The surface that this binder covered on the FAD assembly factor SdhE consisted of a helix rich in lysine and arginine, the loop that follows it, and a neighbouring acidic stretch. The binder was a 64-residue helical miniprotein. All structures here, and all effects on binding, were computed predictions, not measurements.

Target sequence: MAQQNAAGEDIAMRRKKIRYRAWHRGTREMDLVLGPFADEHTESMEEAELDRLETLMAEEDPHLLKWVMGQEVPPESVDVALLDRVIAEHKARVSK

Starting binder: SKERLREMLEEAVEEFKAEGIKLDEDELFYEFVKEVSKQPPNPGERALYDALTDVIFDYLKENQ

Modelled complex:
């Protein structure tokens, strides 16, 4: 019980930090790709899913942007399933 | 460096407290970005924002 309460508080802070990092990329384009995705999903993510998102967000933004634009194929190390979700939701958000 | 940024943050926080400013992640980030955004020669904006986010959230966690 106490461990779960402490873990819940730590994970809430972790989710908030991830959302903050997603919205402060230094370019408007990347903010708008990652920020709304993080806002929509981090509250429902367990730690393993948060690990995946943090790992994806740690990629360099010039590479991330080229992958989003379809100008470069991501390497095998990239979580393509998660990246495809990010891209698809971004496109749905801006085209509707 | 993060250590230098942490020292700068702690000094700025003392000024903010003296002025009665509420210390949360948005206020700290906004004010501190303004302080640091005078164009360091090397770091890209993302690397700077990542470091500021780390330092601010570590501070808030330690001082909750």
């Amino acid at each position: 019980m106490a461990q779960q309460n402490a873990a819940g508080e730590d994970i809430a802070m972790r989710r908030k930090k991830i959302r903050y990092r997603a919205w402060h990329r230094g370019t408007r384009e990347m903010d708008l790709v990652l920020g709304p995705f993080a806002d929509e999903h981090t509250e429902s993510m367990e730690e393993a899913e948060l690990d995946r998102l943090e790992t994806l967000m740690a990629e360099e933004d010039p590479h991330l942007l080229k992958w989003v634009m379809g100008q470069e194929v991501p390497p095998e190390s990239v979580d393509v399933a998660l990246l495809d979700r990010v891209i698809a939701e971004h496109k749905a958000r801006v085209s509707k | 460096s993060k250590e230098r940024l942490r020292e700068m943050l702690e000094e700025a926080v003392e000024e903010f407290k003296a002025e009665g400013i509420k210390l949360d992640e948005d206020e700290l980030f906004y004010e501190f970005v303004k302080e640091v955004s005078k164009q360091p020669p090397n770091p890209g904006e993302r690397a700077l924002y990542d470091a500021l986010t780390d330092v601010i959230f570590d501070y808030l966690k330690e001082n909750q």

Binder helix 3 supplied most of the starting interface. Its F57 lay against target M13, K16, K17 and Y20, and its T53 against K17. Binder D50 and D54 formed salt bridges with target R21, and D54 also with K17. Further along, binder Y49 covered target H24 and G26, while binder R46 reached target D61. From helix 2, binder E25, D26 and F29 gathered around target Y20. This design served as the first lead, and each candidate was made from the current lead and compared with it.

Candidate 1 combined E45M and R46Q at the start of helix 3. Binder E45 had only grazed target G26. R46 had formed a salt bridge with target D61 and hydrogen bonds to the backbone of target M57 and E59, while lying against the like-charged R25. Predicted binding was essentially unchanged, and the starting design remained the lead. M45 made only glancing contacts, whereas Q46 bonded to the backbone of target E59 and D61 and rested on E60 and D61. Relief from repulsion may have offset the lost salt bridge.

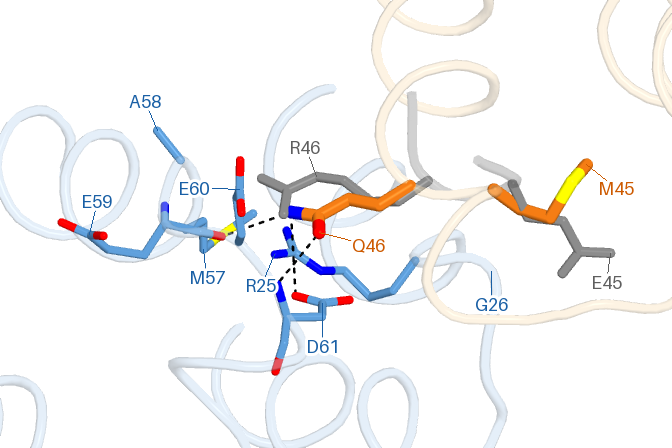
R46Q and E45M near target R25, G26 and M57 to D61, with old side chains gray, new ones orange and target residues blue. These views use one predicted model apiece and draw its polar contacts as dashes; the text counts only contacts that most of the models share.

Candidate 2 carried F57E, putting an acid in place of the ring that had touched target M13, K16, K17 and Y20. The mutation was predicted to improve binding, and this became the current lead. E57 kept contact with M13 and K17 and formed a salt bridge with the latter. The binder also shifted: its E25 left target K16 and Y20, while in helix 1, A12 and E15 met Y20 and F16 met K16. The gain could have come from the charge pair, the new placement or both.

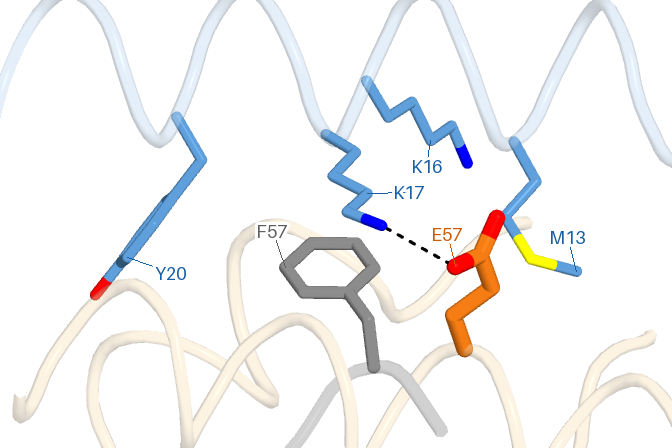
F57E beside target M13, K16, K17 and Y20.

Candidate 3 repeated E45M and R46Q, now alongside E57. Here E45 had no steady partner, and R46 still lay against target R25, bonded to the M57 backbone and paired with D61. The mutations were predicted to impair binding severely and were dropped. No reliable binding arrangement emerged. Perhaps the shifted binder depended more on its arginine; in any case, the same mutations fared differently in different backgrounds.

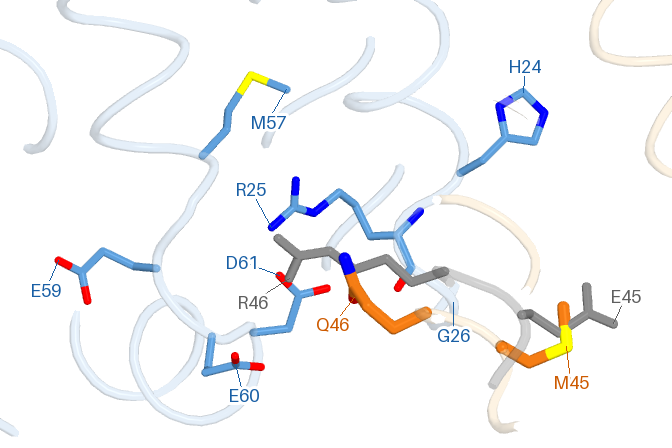
R46Q and E45M with target H24 to G26, M57 and E59 to D61.

Candidate 4 joined R46Q and Y49Q to the reversion E57F. Binder R46 had sat between target R25 and D61, Y49 against target Y20 and H24, and E57 against target M13 and K17. A large improvement in binding was predicted, so the current lead became the starting sequence plus R46Q and Y49Q. Q46 bonded to the backbone of target E59 and D61, Q49 lay on H24 and R25, and F57 regained its broad contact. Binder E15 also gained a hydrogen bond to target H24, and binder E19 a salt bridge with target K16. Neutral amides plausibly suited a region of mixed charge, although no single mutation could be credited.

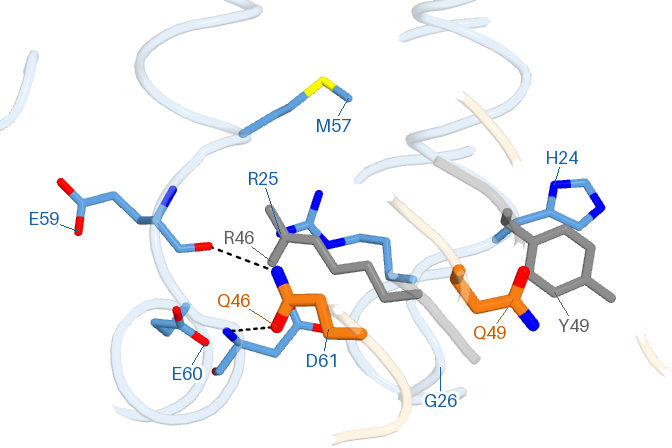
R46Q and Y49Q with target H24 to G26, M57 and E59 to D61.

Candidate 5 introduced E19T, I56F and F57Y. Binder E19 had paired with target K16, I56 had brushed target Y20, and F57 had covered its patch on the target helix. Predicted binding was greatly impaired, and the lead stood. The binder could not be placed with confidence, so the lost charge pair and crowding by larger side chains remained only possible causes.

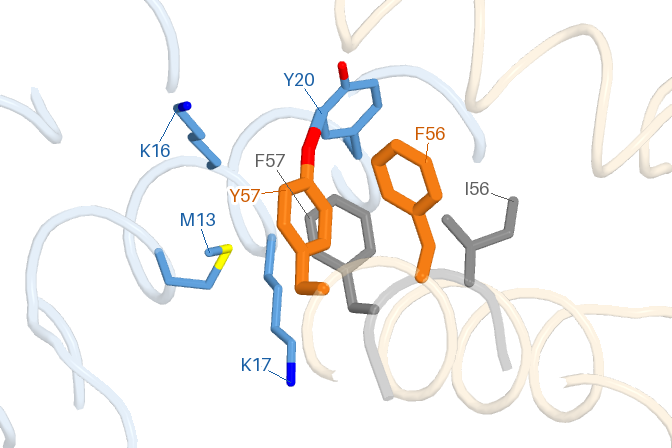
F57Y and I56F near target M13, K16, K17 and Y20.

Candidate 6 made the conservative mutation V13I in helix 1, where valine had no consistent contact with the target. It left predicted binding about the same and was not kept. Isoleucine found no partner either, which probably explained why the extra carbon mattered so little.

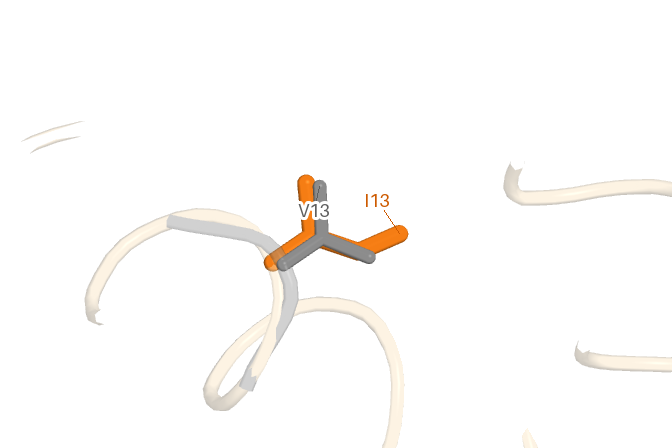
V13I in the binder, with no target residue near enough to draw.

Candidate 7 paired E45N with Q49E. Binder E45 had rested on target G26, and Q49 on target H24 and R25. Together the mutations were predicted to impair binding sharply, and both were discarded. There was no dependable model of the complex. A glutamate near an arginine can look attractive, but partly burying a charge strips away its water, and E49 may have paid that cost.

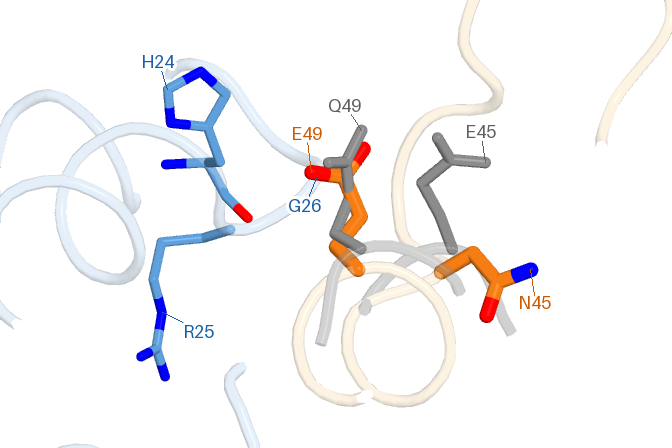
Q49E and E45N beside target H24, R25 and G26.

Candidate 8 carried Q46H and D50Y. Binder Q46 had bonded to the backbone of target E59 and D61, and D50 had held target R21 through a salt bridge and a backbone hydrogen bond. The prediction was impaired binding, leaving the lead in place. H46 bonded to target R25 instead and touched D61, while Y50 lay on R21, keeping the backbone bond without the charge pair. Either exchange could have been responsible.

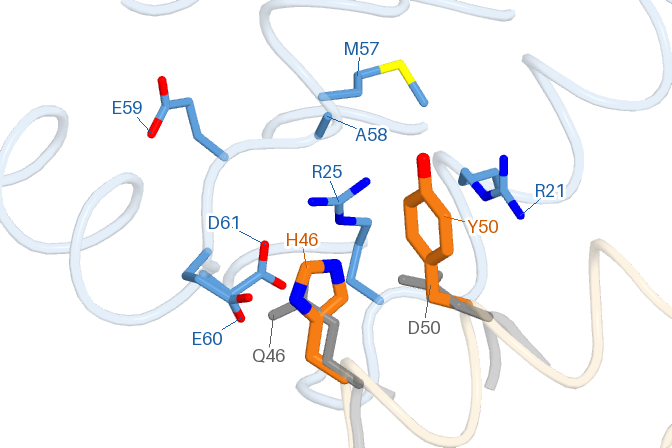
Q46H and D50Y with target R21, R25 and M57 to D61.

Candidate 9 changed that same partner of target R21 alone, through D50I. No appreciable change in binding was predicted, and the lead kept D50. I50 lay against R21 with neither polar link, and binder Q46 traded its bond to the target E59 backbone for one to the D61 side chain. Nonpolar contact with the arginine apparently compensated, which suggested that the lost salt bridge alone did not explain candidate 8.

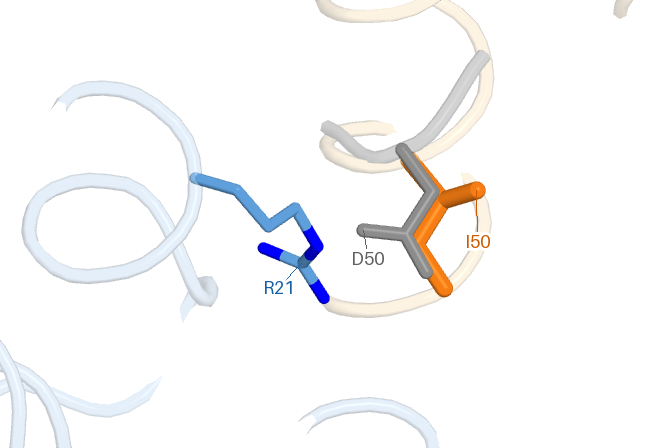
D50I beside target R21.

Candidate 10 enlarged a helix 1 residue with A12V, where alanine had only skimmed target Y20. This was predicted to impair binding greatly and was rejected. Valine made fuller contact with Y20, so the contacts offered no clear explanation. Its branched side chain may have fitted poorly, or supported the helix less well than alanine.

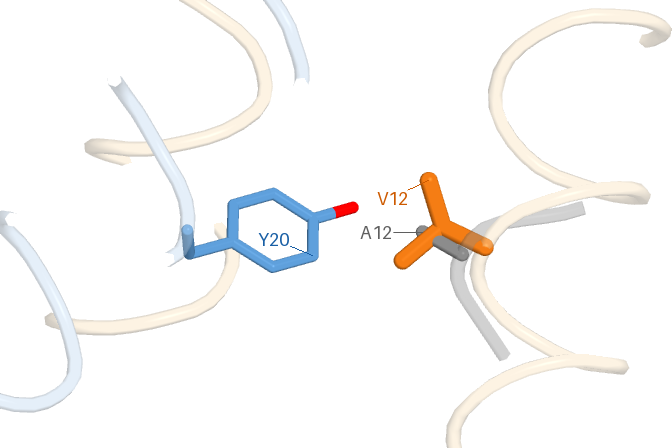
A12V beside target Y20.

Candidate 11, D54I, replaced the aspartate that had bridged target K17 and R21. Binding was predicted to be impaired, and D54 stayed. Isoleucine made no steady contact, binder D50 lost its backbone bond to R21, and binder Q46 swapped the target E59 backbone for the D61 side chain. Unlike at position 50, isoleucine seemed to offer nothing in return for the charge.

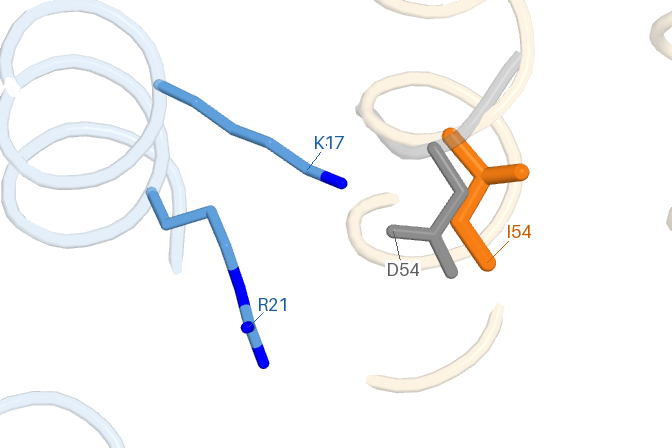
D54I with target K17 and R21.

Candidate 12 altered two binder rings through F16I and F57H. F16 had leaned on target Y20, and F57 on target M13, K16, K17 and Y20. A severe impairment of binding was predicted, and neither mutation was retained. The complex had no trustworthy geometry. Smaller side chains, one of them polar, may have left Y20 poorly covered.

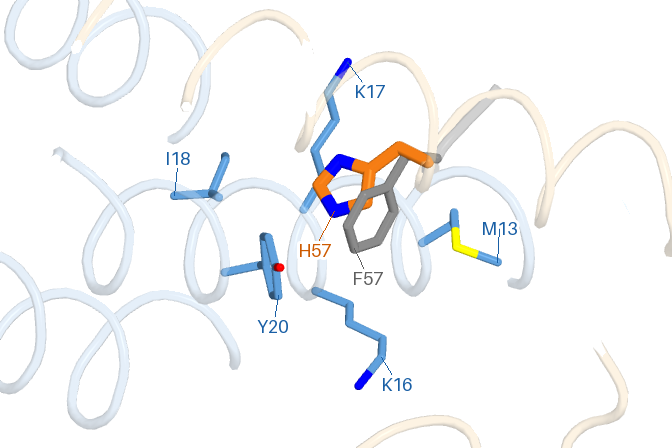
F57H, laid onto the earlier design's pose, with target M13, K16, K17, I18 and Y20.

Candidate 13 changed the binder's C-terminal residue with Q64L. The glutamine had made only faint contact with target E9, D10 and M13. The mutation was predicted to impair binding heavily and was set aside. Leucine had no stable partner, and the backbone hydrogen bonds linking binder Q46 to target E59 and D61, and binder D50 to target R21, disappeared. Local contacts did not explain such distant losses.

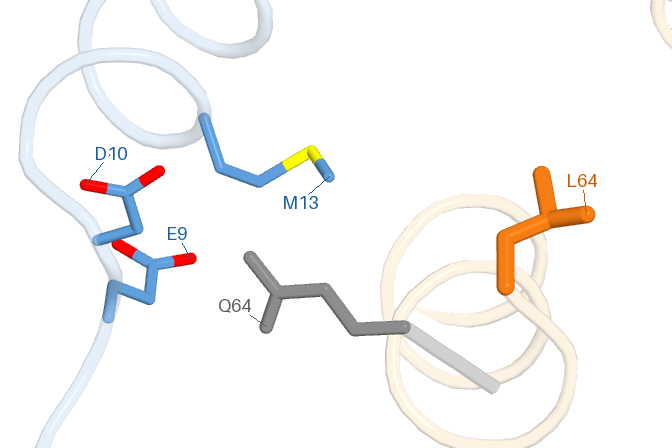
Q64L near target E9, D10 and M13.

Candidate 14 combined G44S and E45M where a binder loop entered helix 3. G44 had no regular target contact, and E45 had rested on target G26. The pair was predicted to improve binding and joined the current lead. S44 still had no partner, M45 lay on G26, and binder Q46 added a hydrogen bond to the target D61 side chain while keeping both bonds to the backbone. Serine may have steadied the start of the helix, or methionine may have suited G26 better; their contributions were not separated.

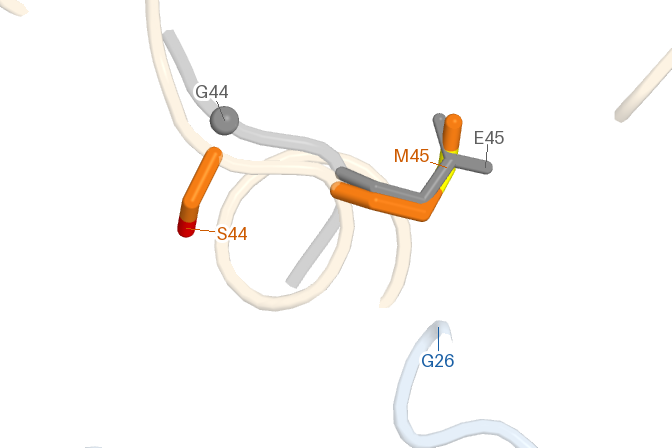
E45M and G44S beside target G26.

Candidate 15 brought in F16N and F57E. Both phenylalanines had touched target Y20, and F57 also M13, K16 and K17. Predicted binding was strongly impaired, so the lead was unchanged. No convincing placement was found. E57 had helped in candidate 2, but there binder F16 had moved onto the target, so losing both rings may have removed that alternative. The other mutations acquired since then could also have mattered.

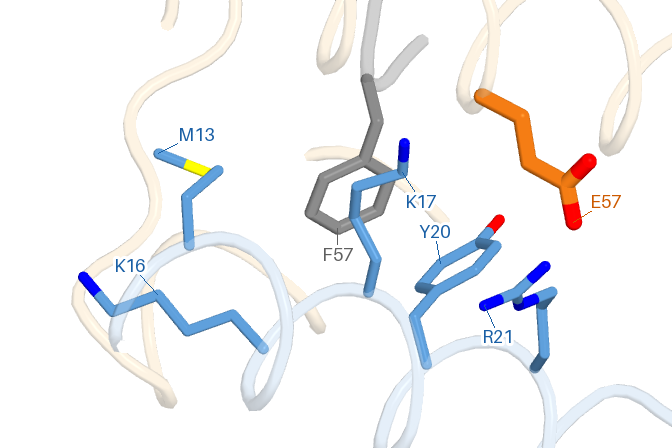
F57E with target M13, K16, K17, Y20 and R21.

Candidate 16 contained E19D, Q46N and F57Q. Binder E19 had paired with target K16, Q46 had bonded to target E59 and D61, and F57 had spanned the patch from target M13 to Y20. The set was predicted to impair binding by a wide margin and was not adopted. In a shifted complex, D19 kept the salt bridge and Q57 touched M13 and bonded to K17, but N46 scarcely reached the target. Binder E15 also lost its bond to target H24. The shorter amide and the missing ring were both plausible causes.

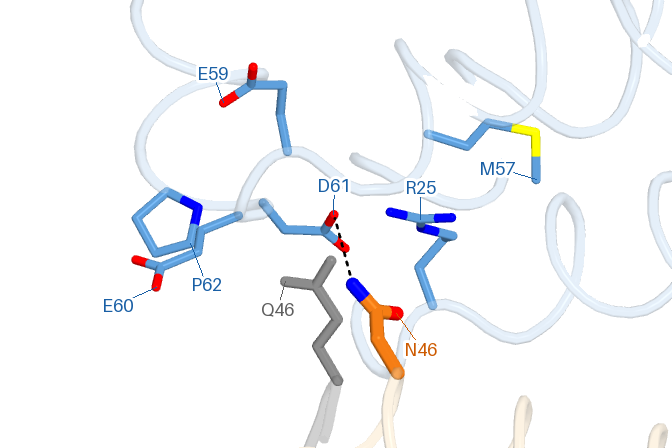
Q46N near target R25, M57 and E59 to P62.

Candidate 17 placed L60F and K61H near the end of helix 3. Binder L60 had sat against target M13, which K61 had just brushed. The prediction was a large impairment of binding, and the lead held. F60 hardly met M13, H61 only grazed target D10, and binder Q46 lost its bond to the target D61 side chain. The rigid ring may have fitted M13 less well than leucine, though K61H could have contributed.

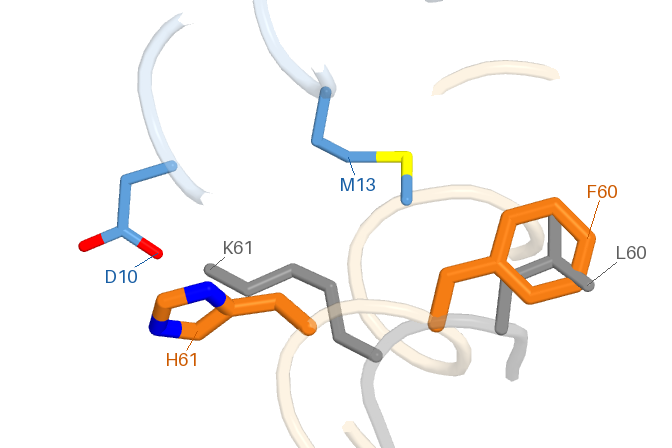
L60F and K61H with target D10 and M13.

Candidate 18, Q46F, replaced the glutamine that had bonded to the backbone of target E59 and D61 and to the D61 side chain. It was predicted to impair binding greatly, and Q46 was retained. F46 lay against target R25 and D61 without those bonds, and binder D50 lost its backbone bond to target R21. Nonpolar contact seemed a poor substitute for hydrogen bonding here.

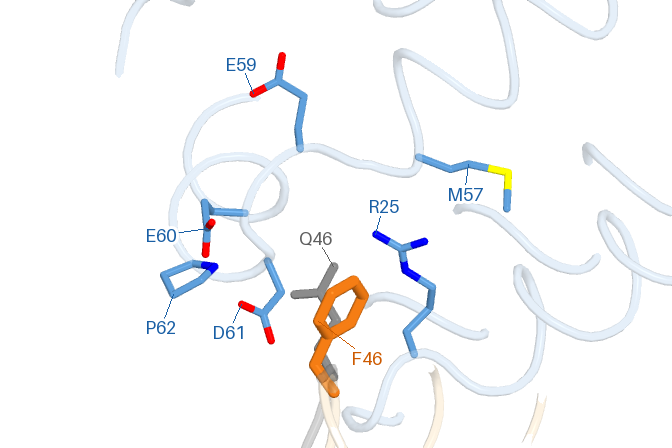
Q46F near target R25, M57 and E59 to P62.

The best design overall was candidate 14, which carried G44S, E45M, R46Q and Y49Q. Together these were predicted to improve binding greatly over the start, with a confidently modelled interface.

Final binder: SKERLREMLEEAVEEFKAEGIKLDEDELFYEFVKEVSKQPPNPSMQALQDALTDVIFDYLKENQ

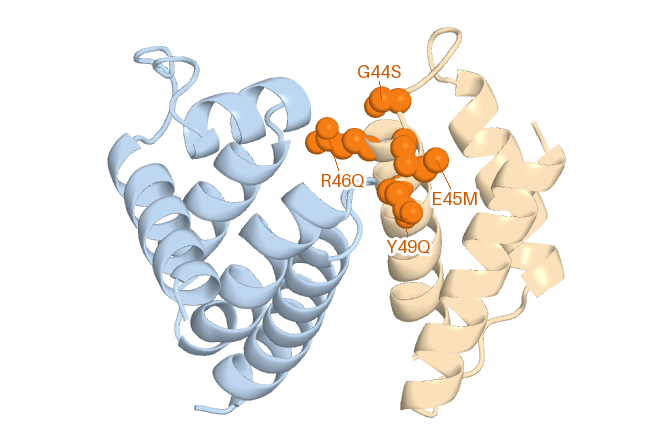
The whole final complex, with the target pale blue, the binder pale orange and side chains that differ from the start as orange spheres.

Along the target helix, the predictions favored nonpolar contact bordered by acids. Binder F57 covered target M13, K16, K17 and Y20, supported by binder F16 on Y20, L60 on M13, and T53 on K17, Y20 and R21. Binder E19 paired with target K16, and binder D54 with target K17 and R21, whereas position 50 accepted either aspartate or isoleucine. At the target's loops, the favored side chains were mostly neutral: glutamine at 46 to bond with target E59 and D61, glutamine at 49 against target H24, which binder E15 also held, and methionine at 45 over target G26, accompanied by serine at 44.

The predictions disfavored phenylalanine at binder position 46, valine at 12, isoleucine at 54 and leucine at 64. They also went against combinations that put histidine or asparagine at 46, an acid at 49 or a ring at 60, or that removed both F16 and F57. Glutamate at 57 helped only in the starting background; once Q46 and Q49 were present, every candidate that replaced F57, always alongside other mutations, was predicted to bind far less well.